The target was a helix-turn-helix domain protein from Methanomassiliicoccales.

Target sequence: MEIEEVAKALSSDTRLKILRLLAEGEASAVHVYKVYNERFSDRRERATIYRELEVLFKCNFLVKTYKEESKEIVYRLAARSINLDLIQMTACAGP

Starting antibody Fv, numbered sequentially along each chain: VH: QVQLQQSGPELVRPGVSVKISCKGSGYTSTDQLIHWVKQSHAESLEWIGVIWLDDGTKNYNQKFKDKATMTVDISSSTAYLELARLTSEDSAIYYCARNFDFTYLMAYWGQGTLVTVSS VL: DIVMTQTPKFLLVSAGDKVTITCKASQSIDSNFTWYQQKPGQSPKLLIYYTSSRAAGVPDRFTGSGYGTDFTFTISTVQAEDLAVYFCQQDYGDPPTFGGGTKVEIK

Folding the sequences together gives this model.
């Protein structure tokens, strides 16, 4: 990943809040939407939450998993940490 | 494979309302949404709005807020678009389009419903 | 609304030619950018999403790129079956908006 893409993805208050929610466990998009609006005062439309999840997924902060029992797709964090290489100007998932 | 079947063409007089249906099949997940799109000419696509099939949550393009009403029948997985007080400017092909894998994408499109408003 | 200015409006090309279509957004947007193909008498078909990701079954000759305000769609070697109108779309801001389309015809 390029450092600039990572920095842009993490510059959004909404995306940081979504990452905090997913740090507590995996969740479907609709569950993220509902919990976000219960927990944070800046309330977001459902379309907004879905778009922000897509950005985080495209930037490899999230992975998707199909849950056969509930027939849901859930998001979870792809990694606990991100390592920045300032010489190569790159970012990668940490251990 | 996801398939969307729309109701057939409508030929109506000005001032009436029309209700278009969009029924989907072949779903693999429970979190589904339907976009509605107007195509007035070959080069004119306009987003009308989106509705979620699980609870009927919806967002409208402000341009269509007083023209269009989106609803859903959750039990049949059918979305509806009602167009009110039709004029010749409402003559168009209306598409429904469905997301894929919790995206906000217009990934699968119905065949379109032609609405013709004539005096 | 974010205005998408799509150019050119029309291309007449020979099979095997490279086709390039551009869309310019009226403001900077992120990677939520999509390209559609609409063949005569058909519904739009998703080709490219997230700027550069090909949808399932879309051949390698179709590519997308871009950042900020400038987005590009390319057909590297156009084929007869590629006769269609092509549309760009942004879904970064509400409402999602489409470009005016590019009609591609093959000699």
């Amino acid at each position: 990943m390029e450092i600039e893409e990572v920095a842009k993805a993490l510059s959004s208050d909404t995306r940081l809040k979504i990452l905090r929610l997913l740090a507590e466990g995996e969740a479907s998009a609709v569950h993220v939407y509902k919990v976000y609006n219960e927990r944070f005062s800046d309330r977001r439309e459902r379309a907004t939450i879905y778009r922000e999840l897509e950005v985080l997924f495209k930037c490899n902060f999230l992975v998707k998993t199909y849950k056969e029992e509930s027939k849901e797709i859930v998001y979870r964090l792809a990694a606990r940490s991100i390592n920045l290489d300032l010489i190569q100007m790159t970012a990668c998932a940490g251990p | 494979q996801v398939q969307l079947q729309q109701s057939g063409p409508e030929l109506v007089r000005p001032g009436v309302s029309v209700k278009i249906s969009c029924k989907g099949s072949g779903y693999t997940s429970t979190d589904q949404l339907i976009h509605w799109v107007k195509q007035s000419h070959a080069e004119s696509l306009e987003w009308i709005g989106v509705i979620w099939l699980d609870d009927g949550t919806k967002n409208y393009n402000q341009k269509f807020k007083d023209k269009a009403t989106m609803t859903v029948d959750i039990s049949s997985s059918t979305a509806y678009l009602e167009l009110a007080r039709l004029t010749s400017e409402d003559s168009a092909i209306y598409y429904c389009a469905r997301n894929f894998d919790f995206t906000y994408l217009m990934a699968y499109w119905g065949q379109g419903t032609l609405v013709t408003v004539s005096s | 609304d974010i205005v998408m200015t799509q150019t050119p409006k029309f291309l007449l090309v020979s099979a095997g030619d490279k086709v390039t279509i551009t869309c310019k957004a009226s403001q900077s947007i992120d990677s939520n950018f999509t390209w559609y193909q609409q063949k005569p008498g058909q519904s739009p078909k998703l080709l490219i999403y997230y700027t550069s990701s090909r949808a399932a079954g879309v051949p390698d000759r179709f590519t997308g790129s871009g950042y900020g305000t400038d987005f590009t769609f390319t057909i590297s070697t156009v084929q007869a079956e590629d006769l269609a109108v092509y549309f760009c779309q942004q879904d970064y801001g509400d409402p999602p908006t489409f470009g005016g389309g590019t009609k591609v015809e093959i000699k």

Every structure and binding effect described here was computed, not measured.

The first mutant, VH Y104F with VL Y50K, ranked worse than the starting design. No reliable pose emerged. In CDR-H3, VH Y104 had lain against the target's A47 and R51, while VL Y50 in CDR-L2 had rested on its E54 and K58. A lysine there may have been repelled by K58, though either mutation could have been responsible.

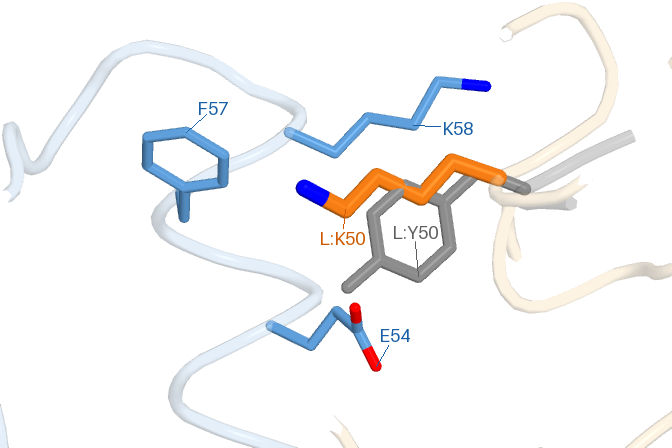
VL Y50K beside target E54, F57 and K58, with the old side chain gray, the new one orange and target residues blue. These views use one predicted model apiece and draw its polar contacts as dashes; the discussion ignores those that don't recur across predictions.

Combining VH S29A, W52R and Y104S with VL P96R made the antibody a far poorer predicted binder, with no dependable pose. VH W52 in CDR-H2 had covered the target's R46, A47 and Y50. Arginine would put a positive charge next to R46, and serine at VH 104 would remove much of the neighboring packing.

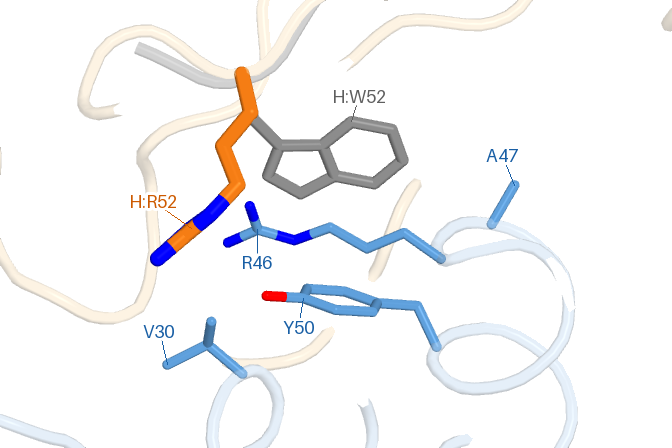
VH W52R, overlaid on the earlier pose, with target V30, R46, A47 and Y50.

With VL S31D and P96Q, computed binding went up, and this mutant became the current lead. VL S31 in CDR-L1 had only grazed the target's K58, whereas aspartate formed a salt bridge with it. Nearby, VL D30 paired with target K8 and VL N32 hydrogen-bonded to K58, although VL Y50 stopped packing against target E54. Since VL Q96 made only marginal contact with target R51, the new charge pairs seemed the likelier explanation.

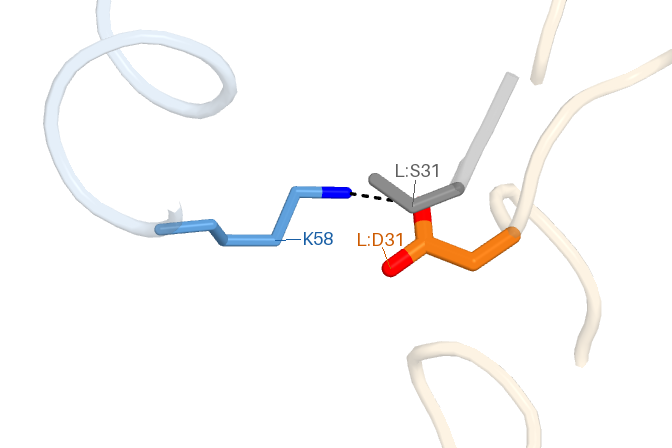
VL S31D with target K58.

VH F102N and Y104L together improved the modelled interface greatly, and both were carried forward. VH F102 had leaned on the target's K64 and I73; asparagine kept I73 and met target Y50 instead. VH L104 retained the tyrosine's contacts with target A47 and R51. Smaller side chains may have let CDR-H3 sit more snugly, but their contributions could not be separated.

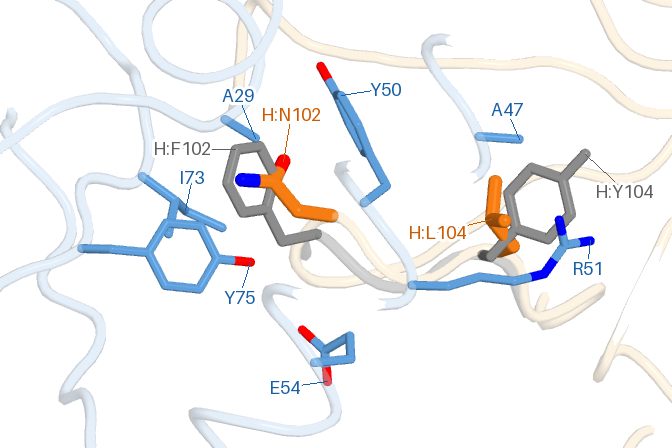
VH F102N and Y104L among target A29, A47, Y50, R51, E54, I73 and Y75.

A mutant carrying VH T30V, D31E and W52F plus VL Y92E ranked about level with the current lead and was not kept. VH V30 preserved the backbone-to-backbone hydrogen bond to target K71, and VH F52 covered the same residues as tryptophan. VH E31 gave up a salt bridge to target R46 for hydrogen bonds to target S28 and V30, while approaching the like-charged E72. Gains and losses may have cancelled.

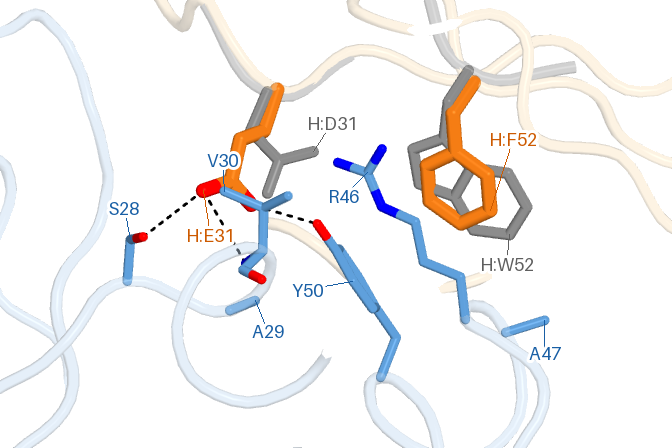
VH D31E and W52F near target S28, A29, V30, R46, A47 and Y50.

VL Y92D with G93S left computed binding essentially unchanged, so the current lead stayed. Both CDR-L3 positions merely brushed the target's R51 before and after, and the added negative charge found no salt bridge.

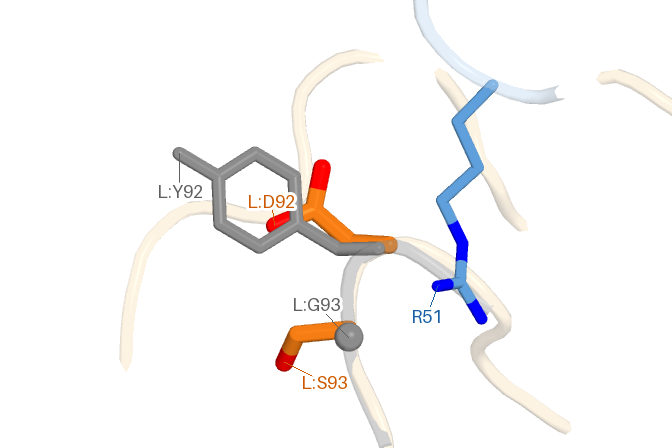
VL Y92D and G93S beside target R51.

Next, VH S29L and N99D with VL D91S and G93S gave a better predicted binder, which became the current lead. In CDR-H1, the serine at VH 29 had hardly reached the target, but leucine settled against its Y66, E72 and I73, plausibly burying more nonpolar surface. VH N102 gained a hydrogen bond to target Y75 and VH L104 reached target Y50, while VH D31 lost its salt bridge to target R46. VH D99 made no lasting contact, and both VL positions interacted as before, so the leucine was the most visible, though unproven, contributor.

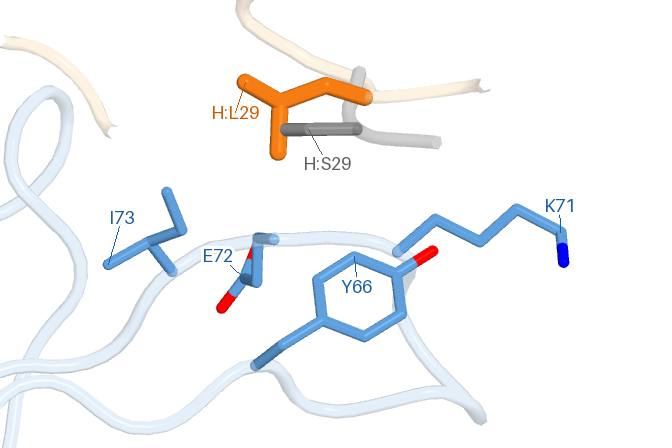
VH S29L with target Y66, K71, E72 and I73.

The modelled interface deteriorated sharply under VH Y27N and D101T with VL S91P and D94Q. VH 27 lost its packing on target Y66, and VH 101 lost its backbone hydrogen bond to target K64 and most of its contact with I73. Target R51 was deprived of both the backbone hydrogen bond from VL 91 and the salt bridge from VL 94, whose glutamine turned to target N60. Any of these losses could have mattered.

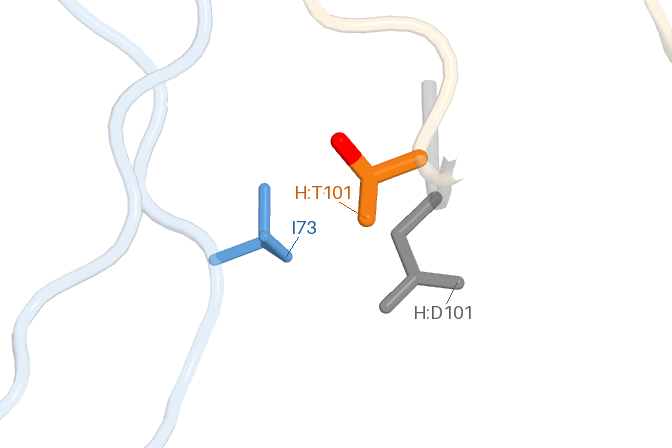
VH D101T near target I73, with the old binder overlaid on the new pose.

For VH N102Q with VL S91R, computed binding went down. The longer glutamine still touched target Y50 but no longer hydrogen-bonded to Y75. VL R91 kept the backbone bond to target R51, yet brought a positive charge near it. VH D31 regained its salt bridge with target R46, evidently without making up the difference.

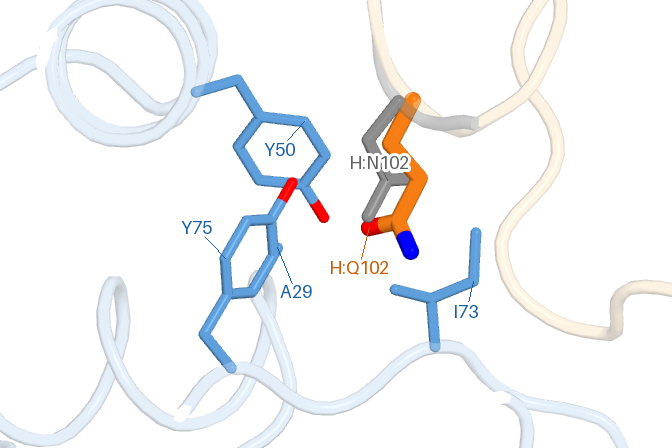
VH N102Q among target A29, Y50, I73 and Y75.

Together, VH T30N, W52N and L104R with VL Y50F were expected to hurt badly, and the complex could not be placed with confidence. VH W52 and L104 had both covered the target's A47 and Y50, a patch probably ill suited to these polar replacements. Phenylalanine also lacked the hydroxyl with which VL Y50 could hydrogen-bond to target E54.

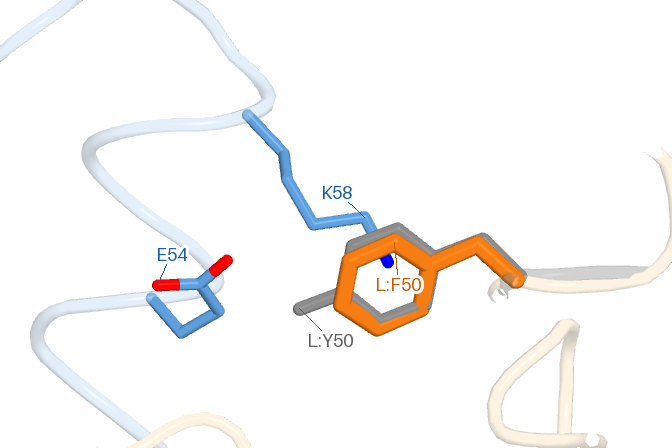
VL Y50F, overlaid on the earlier pose, with target E54 and K58.

VH Q32D and N102T with VL F33V and S53K made little difference to the ranking and were not adopted. VH T102 kept the asparagine's packing on target Y50 and its hydrogen bond to Y75, and also touched I73, suggesting that another short polar residue could serve. The other mutated positions stayed clear of the target.

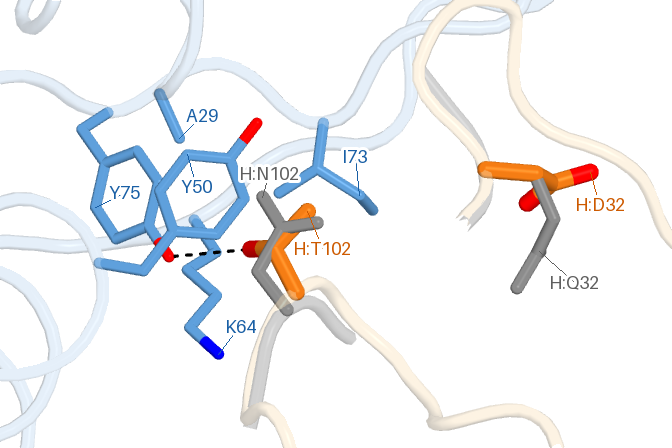
VH N102T and Q32D with target A29, Y50, K64, I73 and Y75.

Pairing VH D54W with VL S91Y ranked far worse. VH D54 had formed a salt bridge with the target's R46, and tryptophan found no stable contact in exchange. VL Y91 retained the backbone bond to target R51, but VL D94 now lay near the like-charged target E45, and VH N102 lost its bond to target Y75.

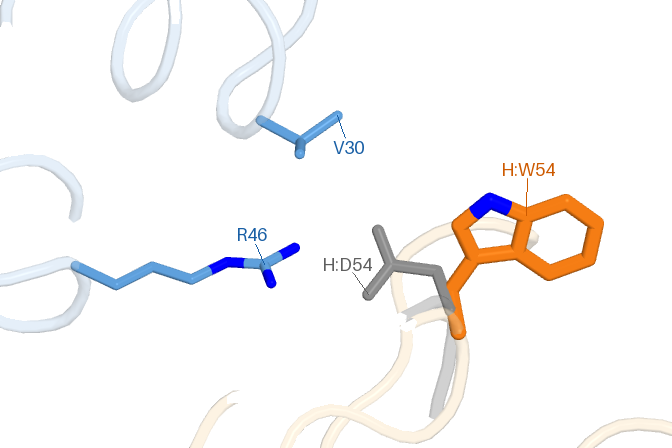
VH D54W near target V30 and R46.

Computed binding fell steeply with VH N59P and N102F, and no trustworthy pose remained. VH N59 had only skimmed target E45, but proline may have distorted the strand flanking CDR-H2. Restoring phenylalanine at VH 102 also removed the polar group that had bonded to target Y75.

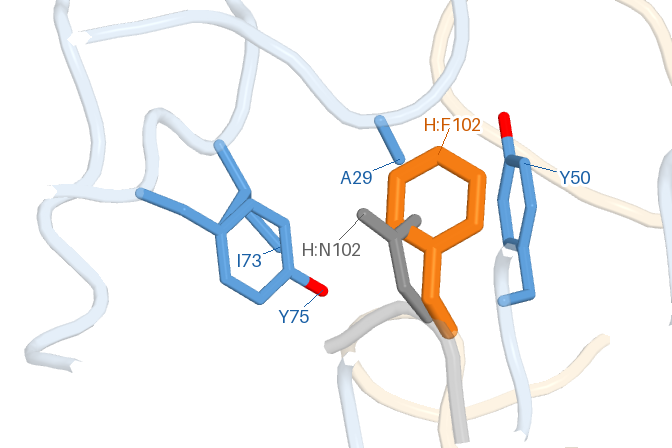
VH N102F, overlaid on the earlier pose, with target A29, Y50, I73 and Y75.

The combination of VH L29Y, D54V, D55G and D101G was a much poorer predicted binder, whose placement was uncertain. It removed the aspartates that had paired with target R46, along with the VH 101 side chain that had rested on target I73. Tyrosine may also have been too bulky for the leucine's site.

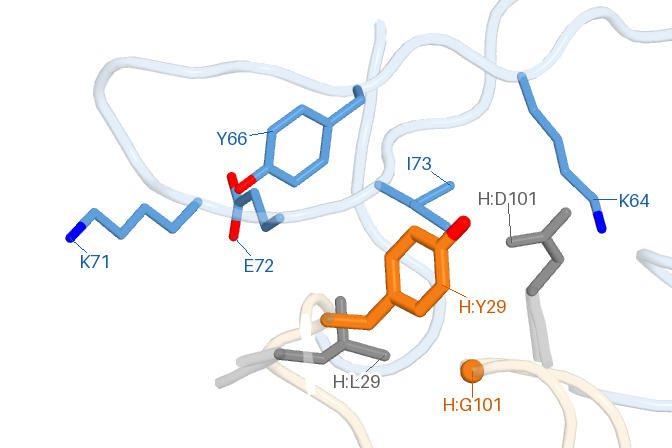
VH L29Y and D101G with target K64, Y66, K71, E72 and I73.

With VH D54I and VL S93N, the modelled interface deteriorated markedly and the antibody adopted a different pose. Isoleucine could not replace the salt bridge to target R46 and made no lasting contact. VL 93 moved from the edge of target R51 to the fringe of R43, R44 and E45. Every mutant lacking VH D54 had ranked far worse, which suggested that its charge mattered, although it was never changed alone.

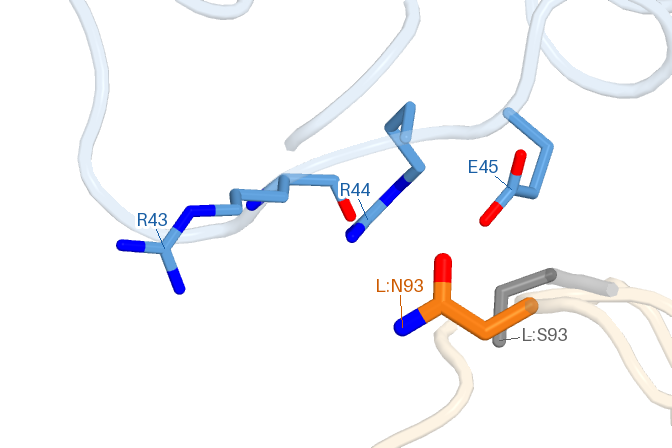
VL S93N near target R43, R44 and E45, with the old binder overlaid on the new pose.

The best design carried VH S29L, N99D, F102N and Y104L with VL S31D, D91S, G93S and P96Q. It ranked far better than the start, and its interface was predicted with confidence.

Its sequence: VH: QVQLQQSGPELVRPGVSVKISCKGSGYTLTDQLIHWVKQSHAESLEWIGVIWLDDGTKNYNQKFKDKATMTVDISSSTAYLELARLTSEDSAIYYCARDFDNTLLMAYWGQGTLVTVSS VL: DIVMTQTPKFLLVSAGDKVTITCKASQSIDDNFTWYQQKPGQSPKLLIYYTSSRAAGVPDRFTGSGYGTDFTFTISTVQAEDLAVYFCQQSYSDPQTFGGGTKVEIK

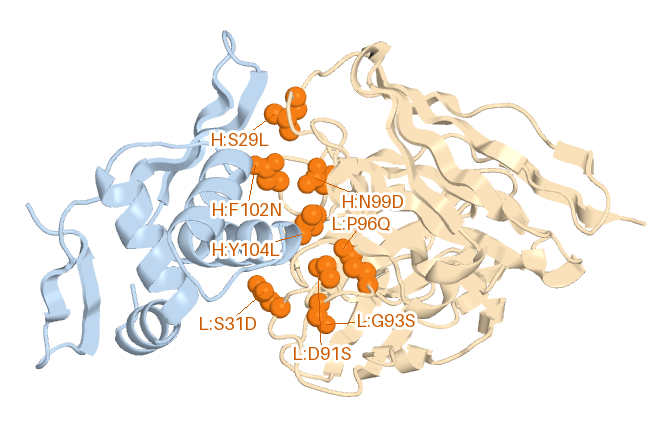
The whole final complex, with the target pale blue, the binder pale orange and side chains that differ from the start as orange spheres.

For this target, the predictions favored acidic side chains facing its basic residues: VH D54 and D55 at R46, VL D94 at R51, VL D31 at K58 and VL D30 at K8. They favored covering the target's A47 and Y50 with an aromatic residue at VH 52 and leucine at VH 104, alongside a short polar asparagine or threonine at VH 102 that reached target Y75. The target's strands around Y66 and K71 to I73 suited VH Y27, L29 and D101 and the backbone of VH 30, while VL Y50 lay against target E54 and K58.

The predictions argued against adding positive charge near the target's R46, R51 or K58, replacing VH D54 with a hydrophobic residue, enlarging VH 102, and introducing proline at VH 59 or VL 91. Because every mutant combined mutations, these preferences remained inferences about the individual positions.